Researcher: How does an antibody grip a surface where acidic and basic side chains sit among tyrosines and hydrophobic patches? The target is a YugN-like family protein from Paenibacillus.

Target sequence: MIFENTGLDGIKSDLAYLDESAEKVGFVRWQWEYYRATYDYKIEDNNSEYFLRINTRALEGKLERPDTVLAIEAVYMGRATFPHGLEYESPIPSQVLSQANQKLNELKKLLEA

Starting antibody Fv: VH: EVQLQQSGPELVKPGASVKMSCKASGYTSSSDYTHWVKQKPGQGLEWIGYILPSEGLIKYNEKFKGKATLTSDKSSSTAYMELSSLTSEDSAVYYCARNGLTIYWGQGTLVTVSA VL: DIVMTQSPATLSVTPGDRVSLSCRASQSITGSLHWYRQKSHESPRLLIKYADTLVSGIPSRFSGSGSGSDFTLSINSVEPEDVGVYYCQNYSLAKSTFGSGTKLEIK

Co-folded model of the target and the binder:
């Protein structure tokens, strides 16, 4: 599931502030490219795990300085698959979606401050 | 240096399908978004959709759902777009654009639909 | 869906002129606004990203400004090589919408 109309579109933040804000909300950062980072929030529902995932990218250069400016590029959610990865064909339960939207709103408020 | 090479021009009949390719060379990453864009002769740019191969994530412009199908082959760094049930309205140049370190554009694939 | 409206549709200028190209969004957007130039028979080329950030390798005579729903591309001294069609793009969470374009011509 891809999220639209989140209010996170094109928000710019430096790496230090984005890391701090994301951590306060409960996201965990991954760094997989020297110019892109992914932030994950895990949501459990019954016997399934879902990840709310935010892809970001540096406007310029590498993700190595606290003042590197990042932009949010995509927001999406999938069901966790064994051993690793996400799949996007399963419906997202309404309570999982509600929790995801709450976390996105919390993050948005921090990044707008 | 990233370069995007698109497949050659296509002359096709109404009702047929066409599949075009966009191969990346140079620095390549399956974490880059590959976008497809339509441009009819003398007209503006129209976004078709994207594919993110690393996640298996695909997003279509609603206008192109059922018309366009996006796939990729990560091992060859090649993205594909198939257009189905072609009509004269599908006659256009189709670009791929890769959102990597900067936005890289292919040279375009001309599709001409003619009876 | 957000509509991106560019004006003027065509702009005829003399080399050395200062020009401004307008891009207006139908709703407020957060600055995921990019500017491209497309020369005849060529692919688009990115000039400005995120409303105001000049892309490496683009001449400093190009600049971008604006926020919310009103954005401007400026060329402080037009050169003959700047002929082409200029497009703005709203790039909202990877969902893309292009403006109608402004054709820049030299007299």
């Amino acid at each position: 599931m891809i999220f639209e109309n989140t209010g996170l579109d094109g928000i710019k933040s430096d790496l230090a502030y984005l890391d701090e804000s994301a951590e306060k909300v409960g996201f965990v950062r991954w760094q997989w490219e020297y110019y892109r980072a992914t932030y994950d929030y895990k949501i459990e529902d019954n016997n399934s795990e879902y990840f709310l995932r935010i892809n970001t990218r540096a406007l310029e250069g590498k993700l190595e300085r606290p003042d590197t400016v990042l932009a949010i590029e995509a927001v999406y959610m999938g069901r966790a698959t064994f051993p690793h990865g996400l799949e996007y064909e399963s419906p997202i339960p309404s309570q999982v979606l509600s929790q995801a939207n709450q976390k996105l709103n919390e993050l948005k408020k921090l990044l707008e401050a | 240096e990233v370069q995007l090479q698109q497949s050659g021009p296509e002359l096709v009949k109404p009702g047929a399908s066409v599949k075009m390719s966009c191969k990346a060379s140079g620095y390549t990453s399956s974490s880059d978004y590959t976008h497809w864009v339509k441009q009819k002769p003398g007209q503006g740019l129209e976004w078709i959709g994207y594919i993110l191969p690393s996640e298996g994530l695909i997003k279509y412009n609603e206008k192109f759902k059922g018309k366009a199908t996006l796939t990729s082959d990560k091992s060859s760094s090649t993205a594909y777009m198939e257009l189905s049930s072609l009509t004269s309205e599908d006659s256009a140049v189709y670009y791929c654009a890769r959102n990597g370190l900067t936005i890289y554009w292919g040279q375009g694939t001309l599709v001409t639909v003619s009876a | 869906d957000i509509v991106m409206t560019q004006s003027p549709a065509t702009l005829s200028v003399t080399p050395g002129d200062r020009v401004s190209l307008s891009c207006r969004a139908s709703q407020s957007i957060t600055g995921s606004l990019h500017w491209y130039r497309q020369k005849s028979h060529e692919s688009p080329r990115l000039l400005i990203k995120y409303a105001d950030t000049l892309v490496s390798g683009i001449p400093s005579r190009f600049s971008g400004s604006g926020s919310g729903s009103d954005f401007t591309l400026s060329i402080n001294s037009v050169e003959p090589e700047d002929v082409g069609v200029y497009y703005c793009q709203n790039y909202s969470l990877a969902k893309s919408t292009f403006g109608s374009g402004t054709k820049l011509e030299i007299k």

Modeller: It has to fit both charge and shape. All structures and outcomes here are computed predictions, not measurements. Numbering is sequential along each chain; HC and LC mark the antibody's heavy and light chains, and unmarked residues are the target's.

Researcher: The first trial is HC G100N, in CDR-H3, where the glycine makes a backbone hydrogen bond to Arg57. What happens?

Modeller: Predicted affinity falls. The asparagine keeps that bond and adds one to Tyr35, but neighbouring bonds rearrange and HC Asp32 loses its salt bridge to Arg36. A side chain here may crowd the loop.

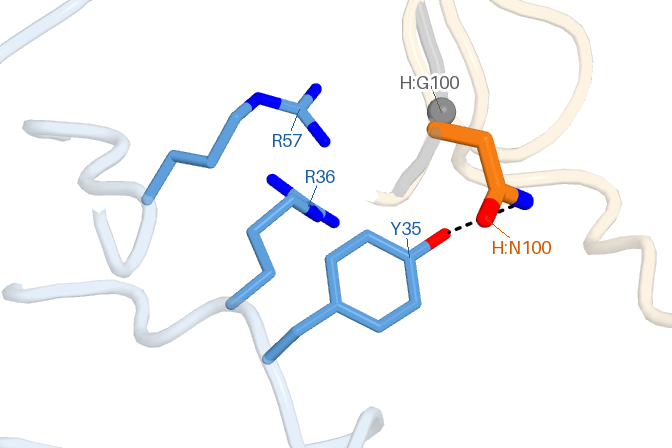
HC G100N near Tyr35, Arg36 and Arg57, with the old side chain gray, the new one orange and target residues blue. In every panel, a dashed line is a polar contact in that particular model; the text follows the consensus of the predictions, so the two can differ.

Researcher: What about HC G100L with LC K95P, replacing that glycine and a CDR-L3 lysine without steady target contact?

Modeller: Predicted binding is much weaker, and no reliable pose emerges. Leucine could crowd the site or proline could distort its loop; the effects can't be separated.

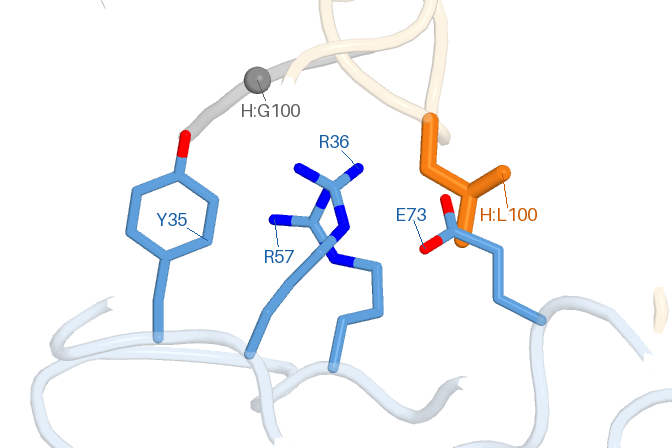
HC G100L overlaid on the parent pose, near Tyr35, Arg36 and Arg57.

Researcher: Next come HC D32N and LC K49Y. The CDR-H1 aspartate bonds to Tyr35 and Arg36, the framework lysine to the Leu59 backbone.

Modeller: The pair is predicted to be strongly deleterious, leaving the placement uncertain. Neutralizing the aspartate removes a charge partner for Arg36, but the tyrosine may share the blame.

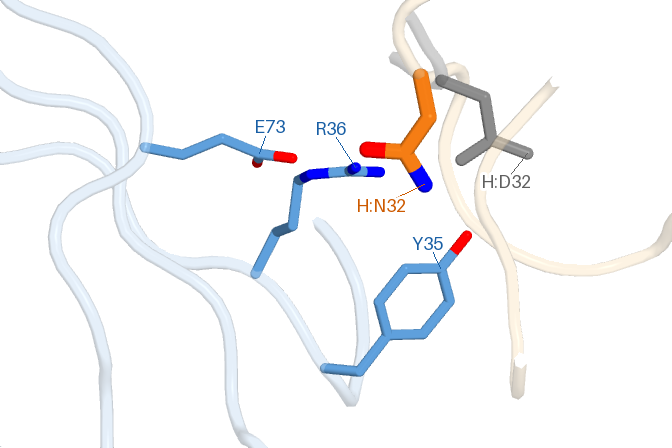
HC D32N overlaid on the parent pose, near Tyr35 and Arg36.

Researcher: And HC Y50R with LC K49V? The CDR-H2 tyrosine only grazes Ile2, while the lysine has that Leu59 bond.

Modeller: Predicted binding is weaker. Arginine also just brushes Ile2, and valine has no lasting contact. Losing the lysine's bond may matter, though neither mutation is isolated.

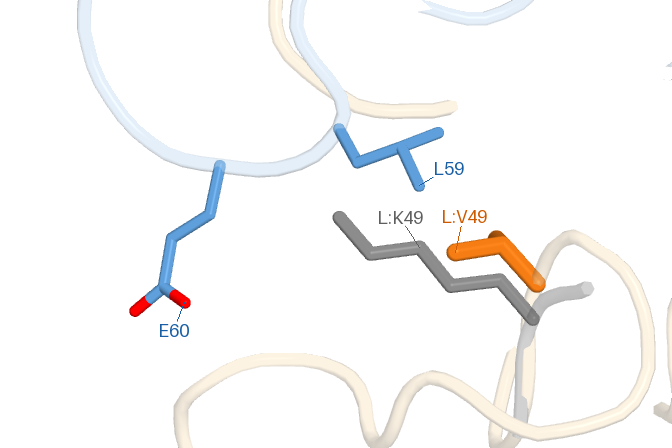
LC K49V near Leu59 and Glu60.

Researcher: LC S92N changes a CDR-L3 serine that hardly reaches Asp9. How does it fare?

Modeller: It is predicted to be beneficial and joins the parent sequence. Asparagine rests against Asp9, and LC Ser32 gains a hydrogen bond to that residue. Better coverage of Asp9 apparently outweighs two lost heavy-chain hydrogen bonds.

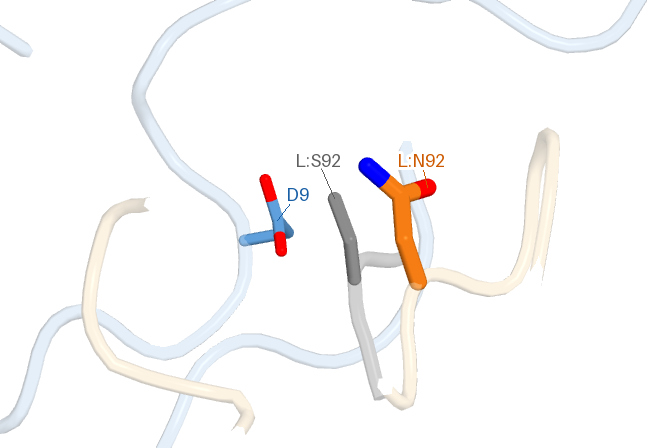
LC S92N beside Asp9.

Researcher: Now LC G31N with LC L93H. The CDR-L1 glycine skims Asp9 and Gly10; the CDR-L3 leucine lies against Glu73 and Ala74.

Modeller: Predicted affinity falls sharply, with no dependable pose. Either replacement might disturb the fit.

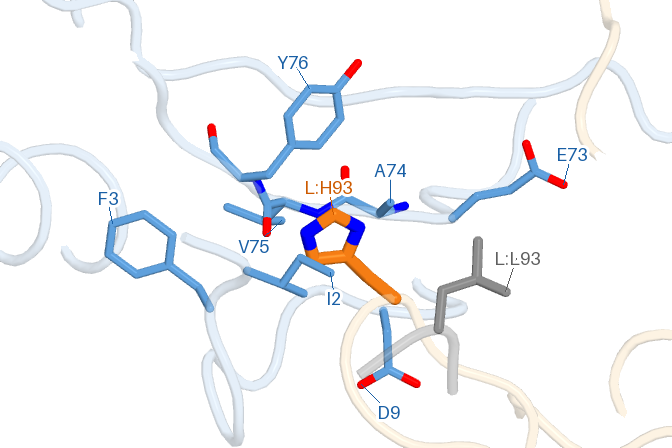
LC L93H overlaid on the parent pose, near Asp9, Glu73 and Ala74.

Researcher: And LC L93H alone, replacing that same leucine?

Modeller: Again predicted binding is much weaker and the pose unresolved. Histidine is enough to do the damage in this parent sequence, perhaps by upsetting leucine's packing.

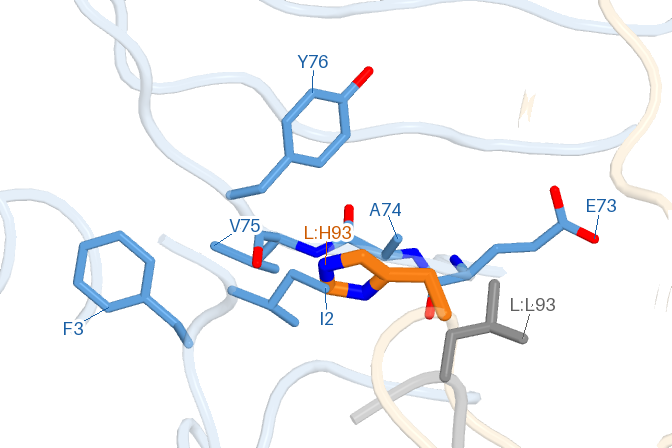
LC L93H overlaid on the parent pose, near Glu73, Ala74 and Tyr76.

Researcher: What does LC T53Y do? This CDR-L2 threonine sits against Leu59.

Modeller: It is predicted to be deleterious. Tyrosine keeps the Leu59 contact and adds packing and a hydrogen bond with Glu60, so the contacts don't explain the loss.

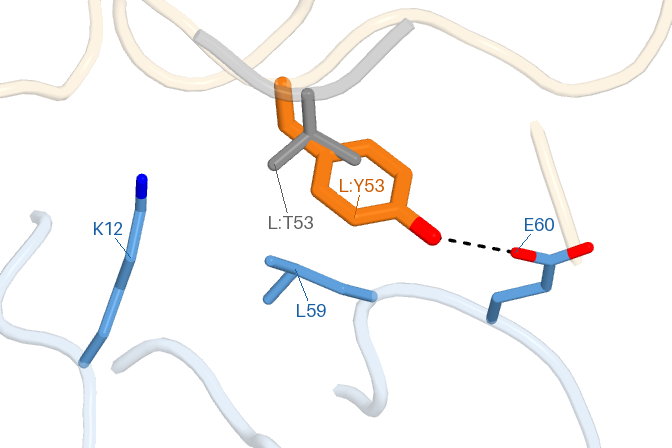
LC T53Y near Lys12, Leu59 and Glu60.

Researcher: HC L57W alters a CDR-H2 leucine nestled against Ile2, Tyr76 and Tyr88. The result?

Modeller: Predicted affinity drops steeply, and the antibody has no convincing placement. The indole is probably too bulky for a patch that leucine already fits.

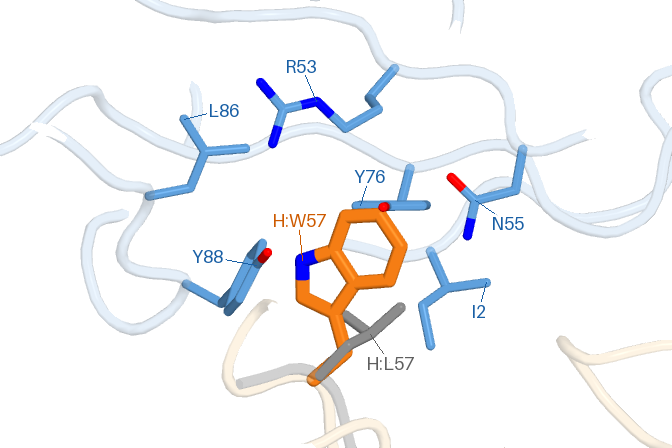
HC L57W overlaid on the parent pose, near Ile2, Tyr76 and Tyr88.

Researcher: Consider LC Y50L. This CDR-L2 tyrosine covers Gly10, Lys12, Leu59 and Ala71, with a backbone hydrogen bond to Lys12.

Modeller: Predicted binding weakens. Leucine retains only the packing with Lys12 and Leu59, suggesting that the broad ring is needed to span this surface.

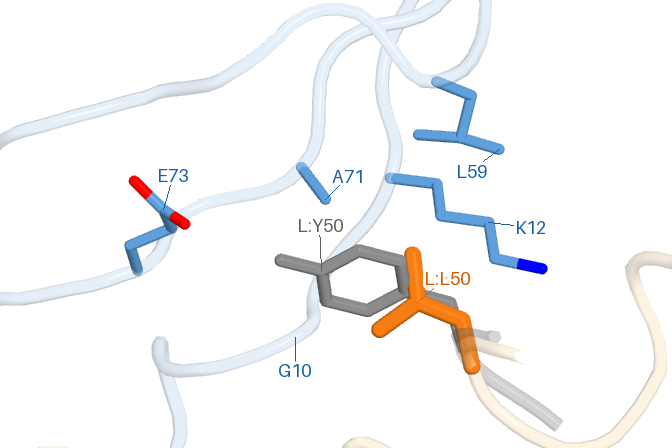
LC Y50L near Gly10, Lys12, Leu59 and Ala71.

Researcher: How about HC N99D, in CDR-H3? In the parent sequence, the asparagine hydrogen-bonds to Glu73.

Modeller: Predicted affinity rises greatly, and the mutation is kept. Aspartate forms salt bridges with Arg36 and Arg57, plus a backbone hydrogen bond to Arg36, while LC Tyr50 gains contact with Arg57. Pairing with both arginines probably outweighs repulsion from nearby Glu73.

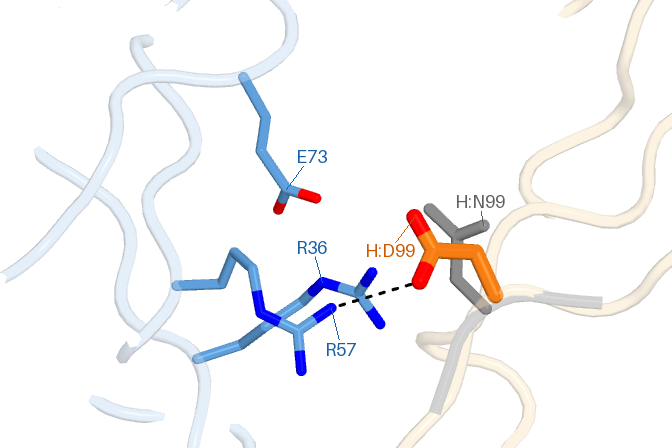
HC N99D among Arg36, Arg57 and Glu73.

Researcher: Then HC L101E with LC L93H? The CDR-H3 leucine contacts Tyr34 and Tyr35. The light-chain leucine meets Glu73 and Ala74 and now has a backbone hydrogen bond to Asp9.

Modeller: Together they are predicted to be beneficial, and both enter the parent sequence. Glutamate keeps the tyrosine packing and adds a hydrogen bond to Tyr34 and a backbone one to Arg57. Histidine keeps leucine's contacts and adds packing and another hydrogen bond with Asp9. Neither earns sole credit, but histidine's earlier failure suggests that its effect depends on the surrounding sequence.

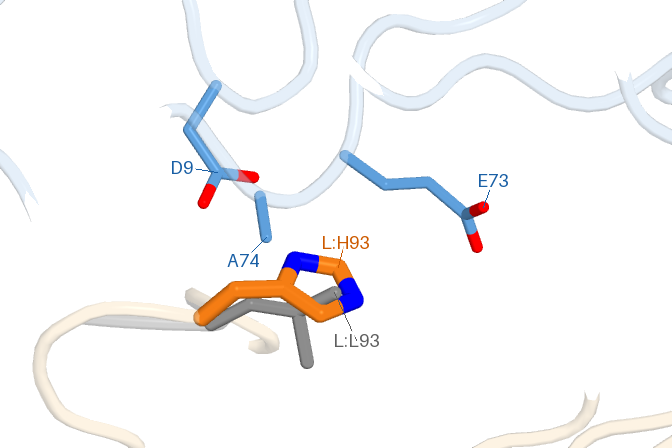
LC L93H beside Asp9, Glu73 and Ala74.

Researcher: HC S54F replaces a CDR-H2 serine with no stable target contact. What follows?

Modeller: It is predicted to be neutral and isn't kept. Phenylalanine finds no steady partner either, which probably explains the indifference.

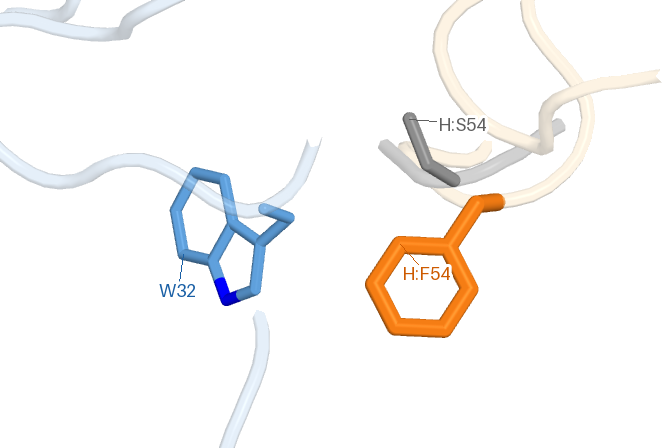
HC S54F with Trp32 shown.

Researcher: And HC E101D, shortening the glutamate that engages Tyr34, Tyr35 and Arg57?

Modeller: Predicted affinity is about unchanged, so glutamate stays. Aspartate only brushes those residues, which suggests that glutamate's particular contacts are dispensable. Their shared charge may matter more.

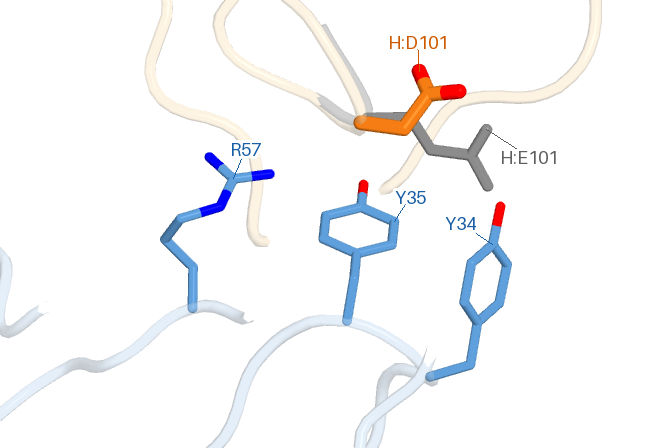
HC E101D near Tyr34, Tyr35 and Arg57.

Researcher: What of HC D32F with HC S54F? The aspartate bonds to Tyr35 and Arg36; the serine has no regular partner.

Modeller: Predicted binding is weaker. HC Phe54 reaches Trp32, but HC Phe32 makes only glancing contacts, without aspartate's bonds. HC Tyr27 also loses its bond to Glu33, and HC Glu55 its bonds to Arg53 and Tyr76. Since HC S54F alone is predicted to be neutral, removing the aspartate is the likelier cause.

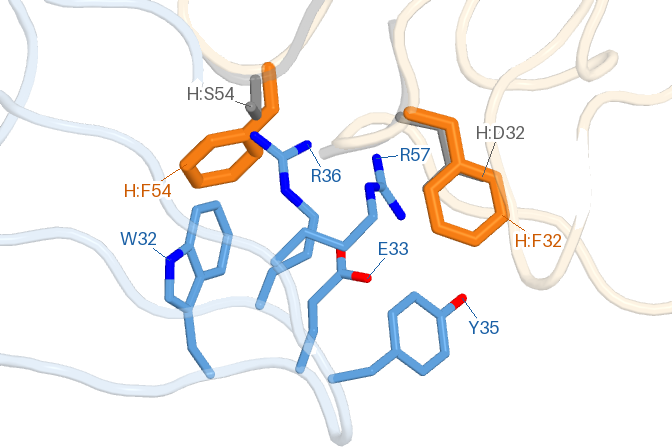
HC D32F and HC S54F near Trp32, Glu33, Tyr35, Arg36 and Arg57.

Researcher: Which design is best overall?

Modeller: The one carrying HC N99D, HC L101E, LC S92N and LC L93H. Its modelled interface is confident, and its predicted binding is much stronger than at the start.

Final sequence: VH: EVQLQQSGPELVKPGASVKMSCKASGYTSSSDYTHWVKQKPGQGLEWIGYILPSEGLIKYNEKFKGKATLTSDKSSSTAYMELSSLTSEDSAVYYCARDGETIYWGQGTLVTVSA VL: DIVMTQSPATLSVTPGDRVSLSCRASQSITGSLHWYRQKSHESPRLLIKYADTLVSGIPSRFSGSGSGSDFTLSINSVEPEDVGVYYCQNYNHAKSTFGSGTKLEIK

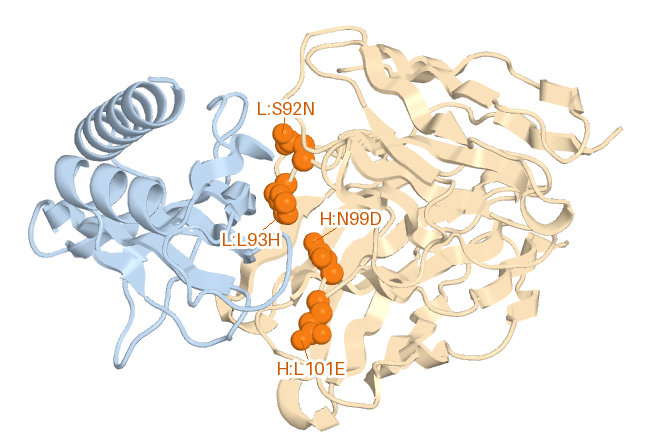
The final complex, with the target pale blue, the antibody pale orange and mutated side chains as orange spheres.

Researcher: So what does this target want from a binder?

Modeller: The predictions favor carboxylates facing its arginines: HC Asp99 with Arg36 and Arg57, and HC Asp32 with Arg36. Salt bridges from HC Glu55 to Arg53, HC Lys59 to Glu4 and LC Asp52 to Lys12 also persist, though their importance is untested. Either acid serves at HC position 101.

They also favor glycine at HC 100, leucine at HC 57 against Ile2 and the tyrosines, a broad aromatic at LC 50, and asparagine at LC 92 against Asp9. Histidine at LC 93 is supported only alongside HC Asp99 and HC Glu101.

They argue against extra bulk at HC 57, HC 100 and LC 53 and, less firmly, against replacing HC Asp32 or LC Lys49. Added contacts alone don't ensure stronger predicted binding.